Interviewer: The target is the THUMP domain of ribosomal RNA large subunit methyltransferase K/L from Pseudomonas savastanoi pv. phaseolicola: TAYRLCLWSRLANRVLLVLKRFPMKDAEDLYHGVLDVEWQDHLESDGTIAVEFSGHGSGIDNTHFGALKVKDAIVDKLRTPDGERPSVDKINPDLRVHLRLDRGEAILSLDL

The starting design is an antibody Fv: VH: QVQLVQSGAEVKKPGSSVKVSCKASGYTFTNYYINWVRQAPGQGLEWMGRVKSIIGKTDYAEKFKKRVTITADKSTSTAYMELSSLRSEDTAVYYCARSLGARGKLDYWGQGTLVTVSS VL: EIVLTQSPDFQSVTPKEKVTITCSANSAVNRMYWYQQKPDQSPKLWVHGTSYLASGVPSRFSGSGSGTDFTLTINSLEAEDAATYYCHHSSNSSSTFGGGTKVEIK

Folding the sequences together gives this model.
């Protein structure tokens, strides 16, 4: 596991951790599939994120809309009663999140 | 309950090296950085560096970059800090502390390890 | 590199009086952390995200600030608050602490 991750970074110039793969038929499936991840294990409630969405289908014709749905799910999972929540920072985020949609399957990953 | 338990106090001679361990429990070790922070007697906190436990990536403070090595062993959930070419001004309490991300808070700290460097 | 300058180095304060500790950065930062340390103990996270109190921190504490200027305030000092307080900023490549502010009961 650790050896595989190190080898990937040397070959691909980037290391991704796949968190979850799930089928999705629409934006609601996308939202709930992302919401179900224990985001508190990866990002602080006052942290910053950037989301990249690639692919089309499953009712998602606009990658910006898909990225916003992913971001909304993460924010909703991490929002505290005191109003603390993640914000977006496209330039220097604490966490880079990748959603790849391929033939009805979402692949959710983190940039390590 | 999150715990970071450090190795015991050490007495070292100038010019030697010290390796302090920090064993983590109660959380998913690979999700976190382990940071190393020292405090000389009567002085403030000084960040030395950190390791990203999942991939072993390190960041070092410029002051220590040539003398410090920080590692993580995922199989034992243990981080190590080794400081070489010890001098008397390296006498300090050495702490480990975790952070979820590089820019994150240090929410749990080890108990500290006193390293005394004397001839 | 970010340098944090805390002020004052030391305060001796009458119980129930207000304590103000400042932390100035040499360039803008978006978050400041604060730690409390009592003698012979590890530091404890006290304030995170500039203004959010860590679990168990009394409401008499507050954090504020933005840009280069950040403040930790104790609005009515209690005996148990006597400690040294450190500000802290962490970036993608490095991390730094302020020099500390020792608060004592007069």
């Amino acid at each position: 596991t650790a050896y595989r991750l190190c080898l990937w970074s040397r070959l691909a110039n980037r290391v991704l951790l796949v968190l979850k793969r799930f089928p999705m038929k629409d934006a609601e499936d996308l939202y709930h599939g992302v919401l179900d991840v224990e985001w508190q294990d990866h990002l602080e409630s006052d942290g910053t994120i950037a989301v990249e969405f690639s692919g089309h289908g499953s009712g998602i014709d606009n990658t910006h809309f898909g990225a916003l749905k992913v971001k909304d799910a993460i924010v909703d999972k991490l929002r505290t009663p005191d109003g603390e929540r993640p914000s977006v920072d496209k330039i220097n985020p604490d966490l880079r999140v990748h959603l790849r949609l391929d033939r009805g399957e979402a692949i959710l990953s983190l940039d390590l | 309950q999150v715990q970071l338990v450090q190795s015991g106090a050490e007495v070292k001679k100038p010019g030697s090296s010290v390796k302090v361990s920090c064993k983590a429990s109660g959380y998913t070790f690979t999700n976190y950085y382990i940071n190393w922070v020292r405090q000389a007697p009567g002085q403030g906190l000084e960040w030395m560096g950190r390791v990203k436990s999942i991939i072993g990536k390190t960041d070092y403070a410029e002051k220590f970059k040539k003398r410090v090595t920080i590692t993580a062993d995922k199989s034992t959930s243990t981080a190590y800090m080794e400081l070489s070419s010890l001098r008397s001004e390296d006498t300090a309490v050495y702490y480990c502390a975790r952070s979820l991300g590089a820019r994150g808070k240090l929410d749990y700290w080890g108990q500290g390890t006193l390293v005394t460097v004397s001839s | 590199e970010i340098v944090l300058t805390q002020s004052p180095d030391f305060q001796s304060v009458t119980p129930k009086e207000k304590v103000t500790i400042t932390c100035s950065a040499n360039s803008a930062v978006n978050r400041m952390y604060w730690y409390q340390q009592k003698p012979d103990q590890s530091p404890k996270l006290w304030v995170h995200g500039t203004s959010y109190l860590a679990s168990g921190v009394p409401s008499r504490f507050s954090g504020s600030g933005s840009g280069t200027d950040f403040t930790l305030t104790i609005n009515s000092l209690e005996a148990e608050d006597a400690a040294t307080y450190y500000c802290h900023h962490s970036s993608n490549s490095s991390s730094t602490f302020g020099g500390g502010t020792k608060v004592e009961i007069k």

How does it sit?

Designer: Everything I describe comes from structure prediction, and real binding may differ. Numbering is sequential along each chain; H: and L: mark the heavy and light chains, and target residues have no prefix.

CDR-H3 makes most of the contacts. H:Leu100 lies along Asp41, His42, Leu43 and Glu44, where a helix runs into a loop. H:Lys105 forms a salt bridge with Glu44, while H:Arg103 and L:Arg31 both pair with Asp94. Around them, H:Asn31 hydrogen-bonds to the Asp41 backbone, H:Ile54 rests on Leu112, and L:Tyr52 on Glu84.

Interviewer: What does L:R31W do in CDR-L1?

Designer: It is predicted to diminish binding. The salt bridge to Asp94 goes, and tryptophan finds no lasting contact. An uncharged ring seems a poor substitute beside a carboxylate, so the starting design remains our template, the best so far.

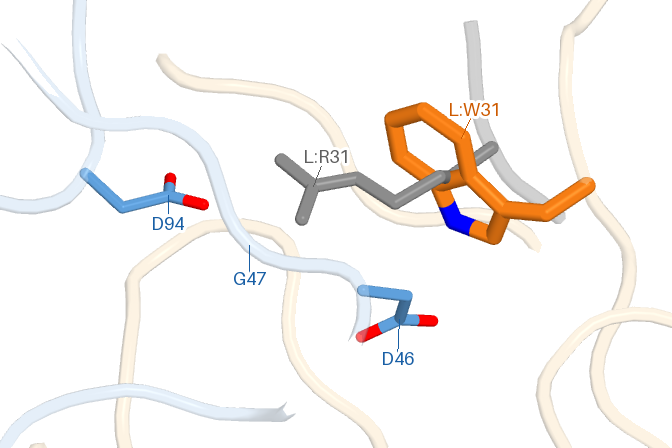
L:R31W near Asp46, Gly47 and Asp94, with the old side chain gray, the new one orange and target residues blue. Here and below, any dashes link polar atoms that lie close in one sampled model; the text counts only contacts that most of the models share.

Interviewer: And H:G101T + L:T50R?

Designer: The modelled interaction gets stronger, and both enter the template. H:Thr101 in CDR-H3 packs against Asp94, where glycine had no steady contact. Position L:50 in CDR-L2 has none before or after, although arginine's charge might suit this acidic surface. Either mutation could be responsible.

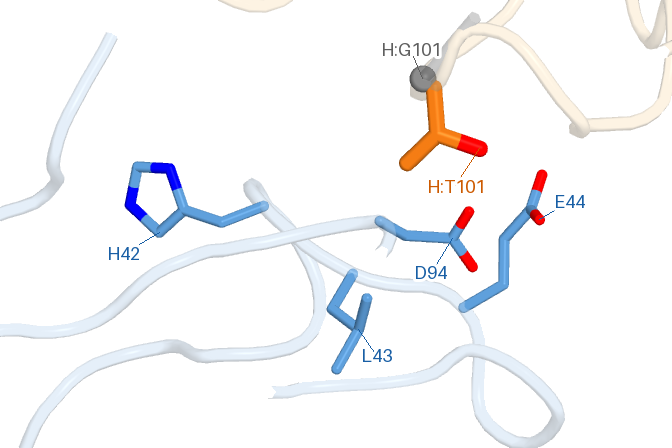
H:G101T with His42, Leu43, Glu44 and Asp94.

Interviewer: What about H:I54M in CDR-H2?

Designer: It is predicted to be deleterious, so isoleucine stays. Methionine packs on Leu17 in a strand instead of Leu112. Both side chains are hydrophobic, but the stiffer, branched one may fit better.

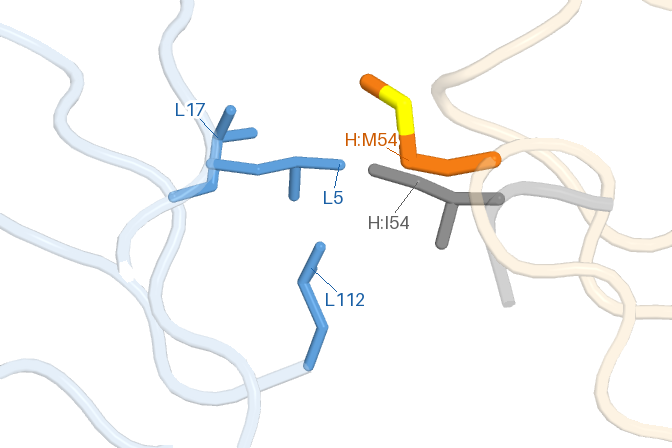
H:I54M with Leu5, Leu17 and Leu112.

Interviewer: How does H:K105R fare in CDR-H3?

Designer: It is predicted to boost binding and is carried forward. Lysine made a salt bridge and a backbone hydrogen bond with Glu44. Arginine packs against Glu44 and pairs with Asp46, so its longer reach and broad charged tip probably suit this acidic loop.

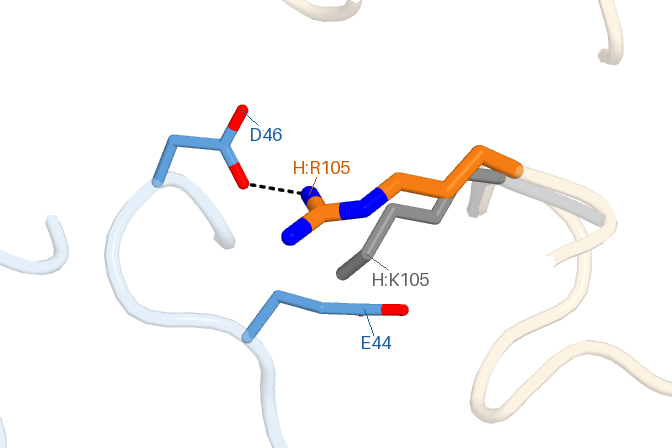
H:K105R with Glu44 and Asp46.

Interviewer: What happens with H:N31D + H:R105S?

Designer: The modelled interaction gets much weaker, with no reliable placement of the antibody. Serine cannot replace the salt bridge to Asp46, and aspartate in CDR-H1 brings negative charge to a position that hydrogen-bonded with Asp41. Both plausibly hurt, and neither is kept.

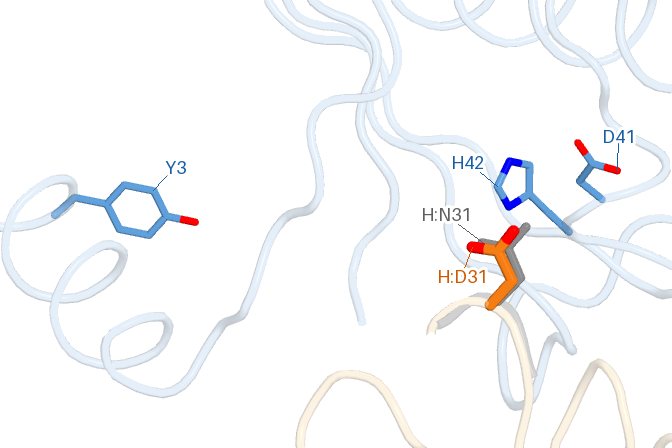
H:N31D with Tyr3, Asp41 and His42.

Interviewer: And H:R105S + L:R31S?

Designer: This is predicted to diminish binding sharply, again leaving the docking uncertain. It removes the arginines that paired with Asp46 and Asp94, suggesting that small neutral groups cannot hold these acidic loops. The template keeps both arginines.

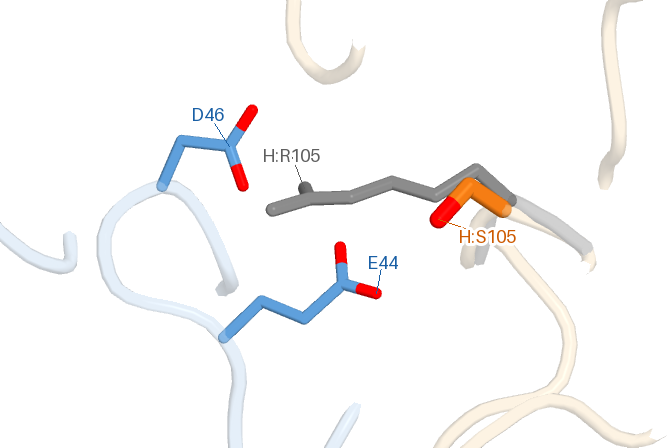
H:R105S with Glu44 and Asp46.

Interviewer: What comes of H:I55L + H:T101R?

Designer: The pair is predicted to be strongly deleterious and is dropped. Yet H:Leu55 in CDR-H2 keeps Leu112 and adds Val15, while H:Arg101 forms salt bridges with Glu44, Asp46 and Asp94, where threonine simply packed on Asp94. The contacts don't explain the loss; extra salt bridges guarantee nothing.

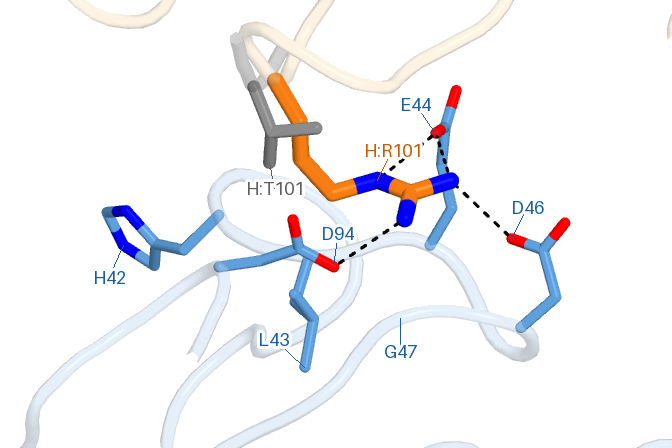
H:T101R with Leu43, Glu44, Asp46 and Asp94.

Interviewer: How about H:S53P + L:R50T?

Designer: The modelled interaction gets far weaker, so the template stands. Neither position holds a steady contact before or after. Elsewhere, H:Asn31 loses its bond to Asp41, although other contacts appear. Proline may distort CDR-H2, or the lost charge may matter.

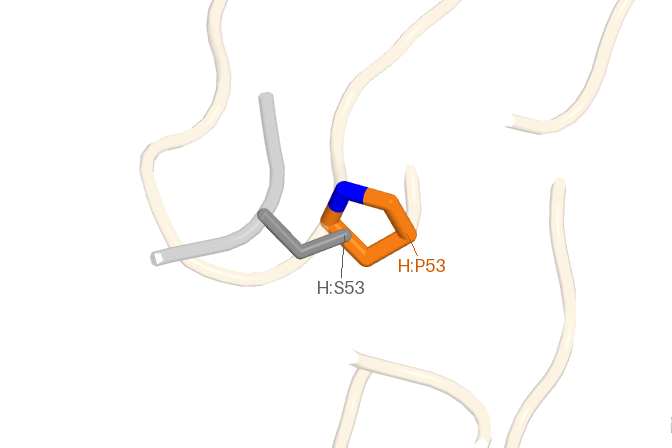
H:S53P, with no target residue close enough to draw.

Interviewer: What of L:Y52F + L:N92S?

Designer: Together they are predicted to be neutral and are not adopted. In CDR-L2, tyrosine only grazed Asp82 in the template, and phenylalanine packs on Asp82 and Glu84, so the hydroxyl looks dispensable. In CDR-L3, serine gives up a faint contact with the target's Asn92.

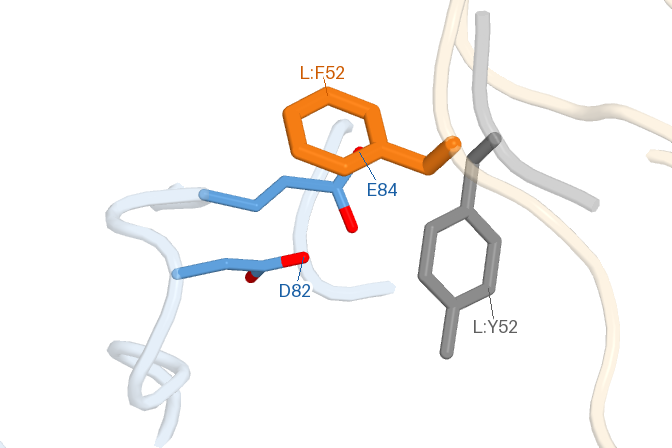
L:Y52F with Asp82 and Glu84.

Interviewer: And H:I55T + H:R105K?

Designer: They are predicted to diminish binding, and both are left out. Threonine still touches Leu112, though it is less hydrophobic than isoleucine. Lysine pairs with Glu44 instead of Asp46. That fits the earlier preference for arginine, but threonine may contribute too.

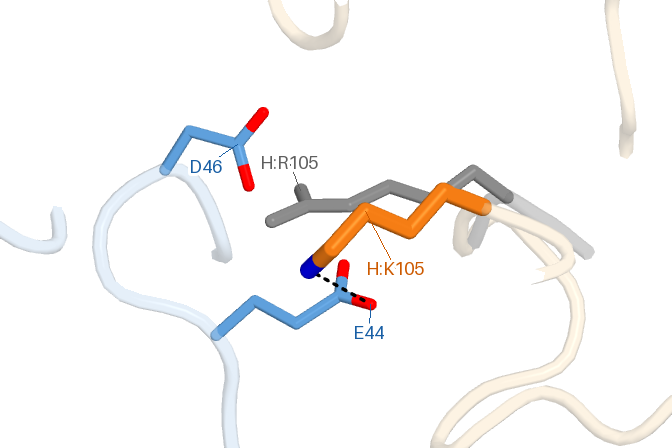
H:R105K with Glu44 and Asp46.

Interviewer: What does H:L100R + L:Y52L give?

Designer: A much weaker modelled interaction, with no trustworthy binding arrangement, so neither is retained. Arginine replaces the leucine packed along Asp41 to Glu44, and position L:52 loses its ring near Asp82. That helix end may need compact hydrophobic packing despite its acidity, though the two effects cannot be separated.

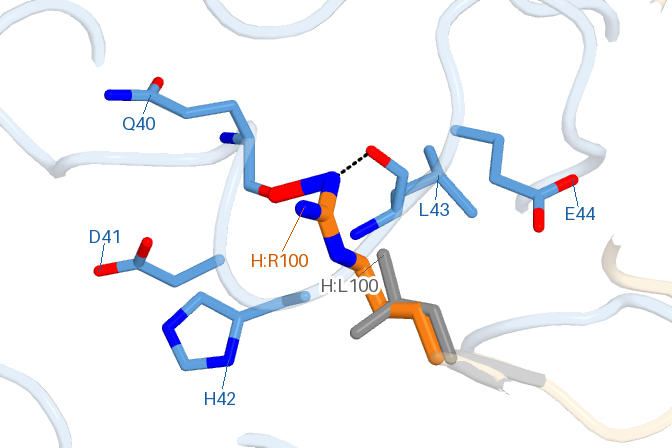
H:L100R with Gln40, Asp41, His42, Leu43 and Glu44.

Interviewer: How does H:L100I + L:N92S turn out?

Designer: It is predicted to be beneficial and becomes the template. Isoleucine keeps His42, Leu43 and Glu44 and adds a backbone hydrogen bond to Glu44. It leaves Asp41, which H:Tyr32 now hydrogen-bonds to, while H:Asn31 trades its bond there for packing. H:Thr101 also reaches Leu43. L:Ser92 has no steady contact and was part of a neutral pair earlier, so isoleucine is the likelier cause, though it is never tested alone.

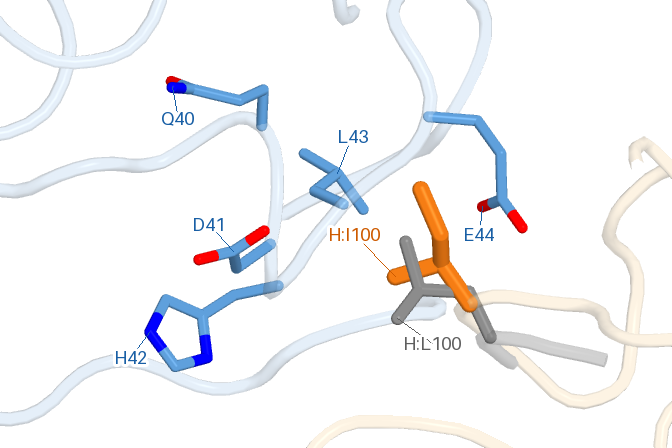
H:L100I with Gln40, Asp41, His42, Leu43 and Glu44.

Interviewer: What about H:A102P + L:S51G?

Designer: That is predicted to be neutral, leaving the template unchanged. These CDR-H3 and CDR-L2 positions have no stable contacts in either form. H:Arg105 gains a salt bridge with Glu44, while H:Ile54 and H:Ile55 leave Leu112, so gains and losses may cancel.

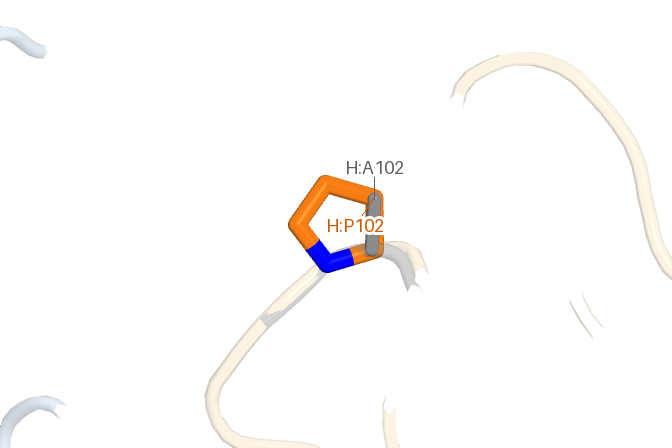
H:A102P, with no target residue near enough to show.

Interviewer: And L:Y52K?

Designer: It is predicted to diminish binding greatly, so tyrosine stays. The ring lay across Asp82, Gly83 and Glu84, whereas lysine reaches only Glu84, albeit with a salt bridge. H:Asn31 and H:Tyr32 also lose contacts with Asp41. Broad ring packing seems more valuable here than a charge pair.

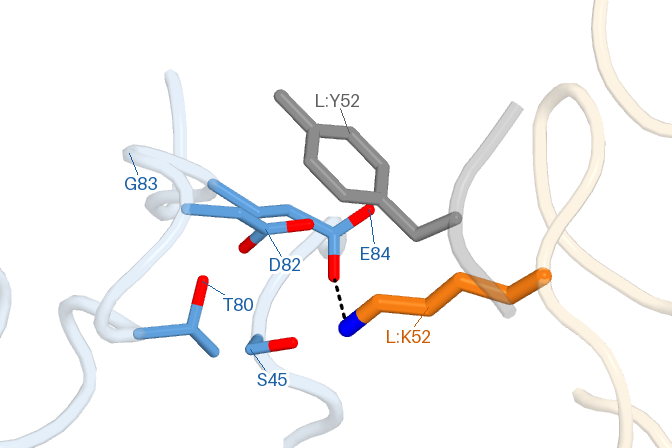
L:Y52K with Asp82, Gly83 and Glu84.

Interviewer: What happens with H:G104I + H:R105H?

Designer: They are predicted to be severely deleterious, with no dependable fit, and are discarded. H:Gly104 only brushed Glu44, and isoleucine may crowd or strain CDR-H3 there. Histidine, shorter than arginine and mostly uncharged, is unlikely to preserve the Asp46 salt bridge.

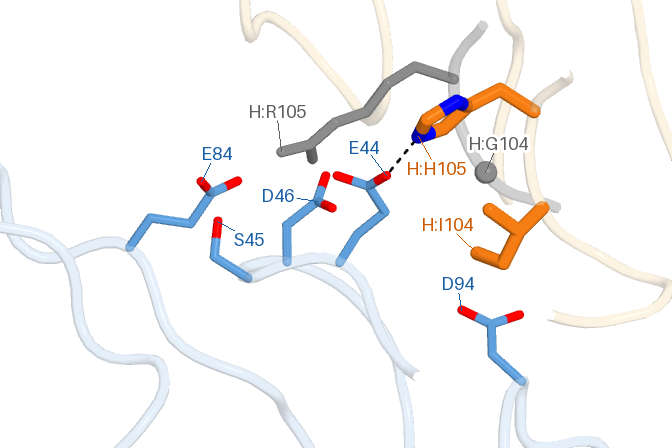
H:G104I + H:R105H with Glu44, Ser45, Asp46, Glu84 and Asp94.

Interviewer: How about H:I100L + H:R105K?

Designer: The modelled interaction gets weaker, and the template holds. Leucine regains Asp41 but loses the backbone bond to Glu44, and H:Tyr32 lets go of Asp41. Lysine again pairs with Glu44 rather than Asp46. Both reversals echo earlier designs, without showing which costs more.

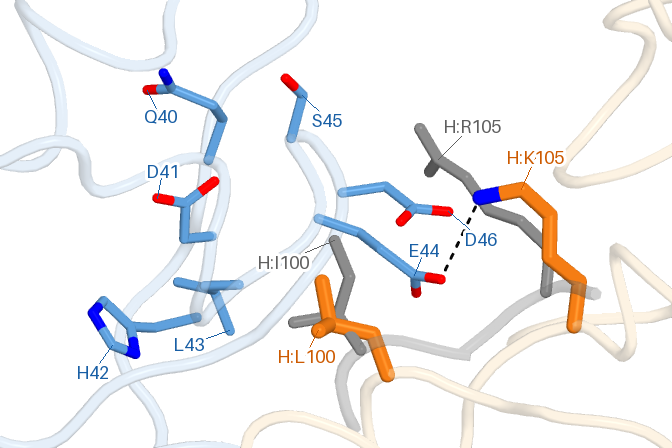
H:I100L + H:R105K with the stretch from Gln40 to Asp46.

Interviewer: And L:R31F?

Designer: It is predicted to diminish binding drastically, leaving no convincing docking, and is not kept. In this template, L:Arg31 packs on Asp46, hydrogen-bonds to its backbone and pairs with Asp94. Phenylalanine, like tryptophan, has no charge to offer these aspartates, which probably explains the loss.

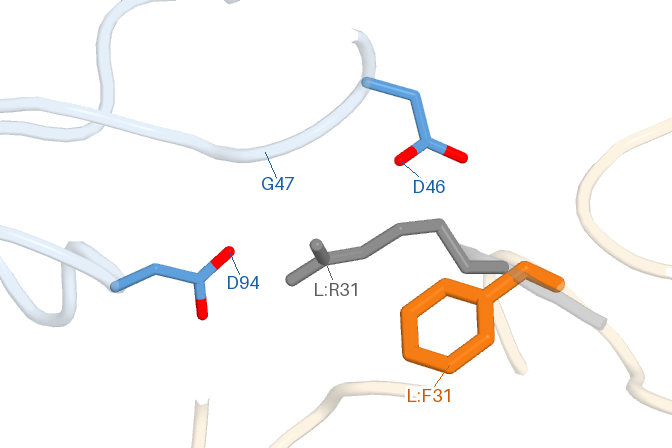
L:R31F with Asp46, Gly47 and Asp94.

Interviewer: Which design is best overall?

Designer: The one carrying H:L100I + H:G101T + H:K105R + L:T50R + L:N92S. Its interface is confidently modelled, and it is predicted to bind far better than the start.

Its sequence is: VH: QVQLVQSGAEVKKPGSSVKVSCKASGYTFTNYYINWVRQAPGQGLEWMGRVKSIIGKTDYAEKFKKRVTITADKSTSTAYMELSSLRSEDTAVYYCARSITARGRLDYWGQGTLVTVSS VL: EIVLTQSPDFQSVTPKEKVTITCSANSAVNRMYWYQQKPDQSPKLWVHGRSYLASGVPSRFSGSGSGTDFTLTINSLEAEDAATYYCHHSSSSSSTFGGGTKVEIK

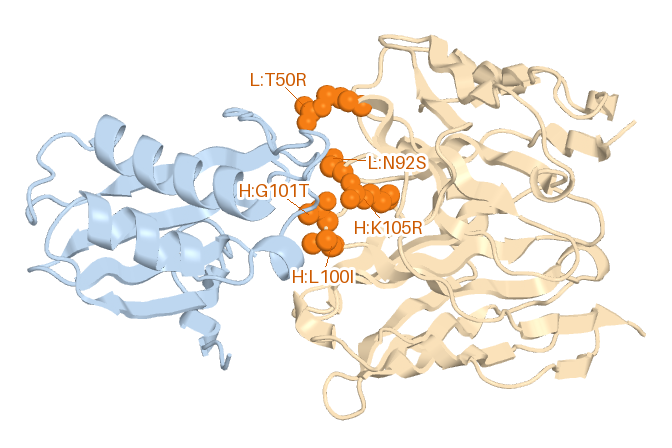
The whole final complex, target pale blue and binder pale orange, with side chains that differ from the start as orange spheres.

Interviewer: What does this target want from a binder?

Designer: The predictions favor well-placed arginines against its acidic loops: H:Arg105 at Glu44 and Asp46, L:Arg31 between Asp46 and Asp94, and H:Arg103, never varied, at Asp94. They favor compact, branched side chains along His42 to Glu44, namely H:Ile100 and H:Thr101, though each arrived with a second mutation. At the edges, the preferred design has H:Asn31 and H:Tyr32 at Asp41, isoleucines H:54 and H:55 on the Leu17 and Leu112 patch, and an aromatic ring at L:52 across Asp82 to Glu84.

They argue against aromatics at L:31 and against replacing H:Arg105, even with lysine. They also discourage adding positive charge indiscriminately: lysine at L:52, and the designs with arginine at H:100 or H:101, are all predicted to bind much more weakly.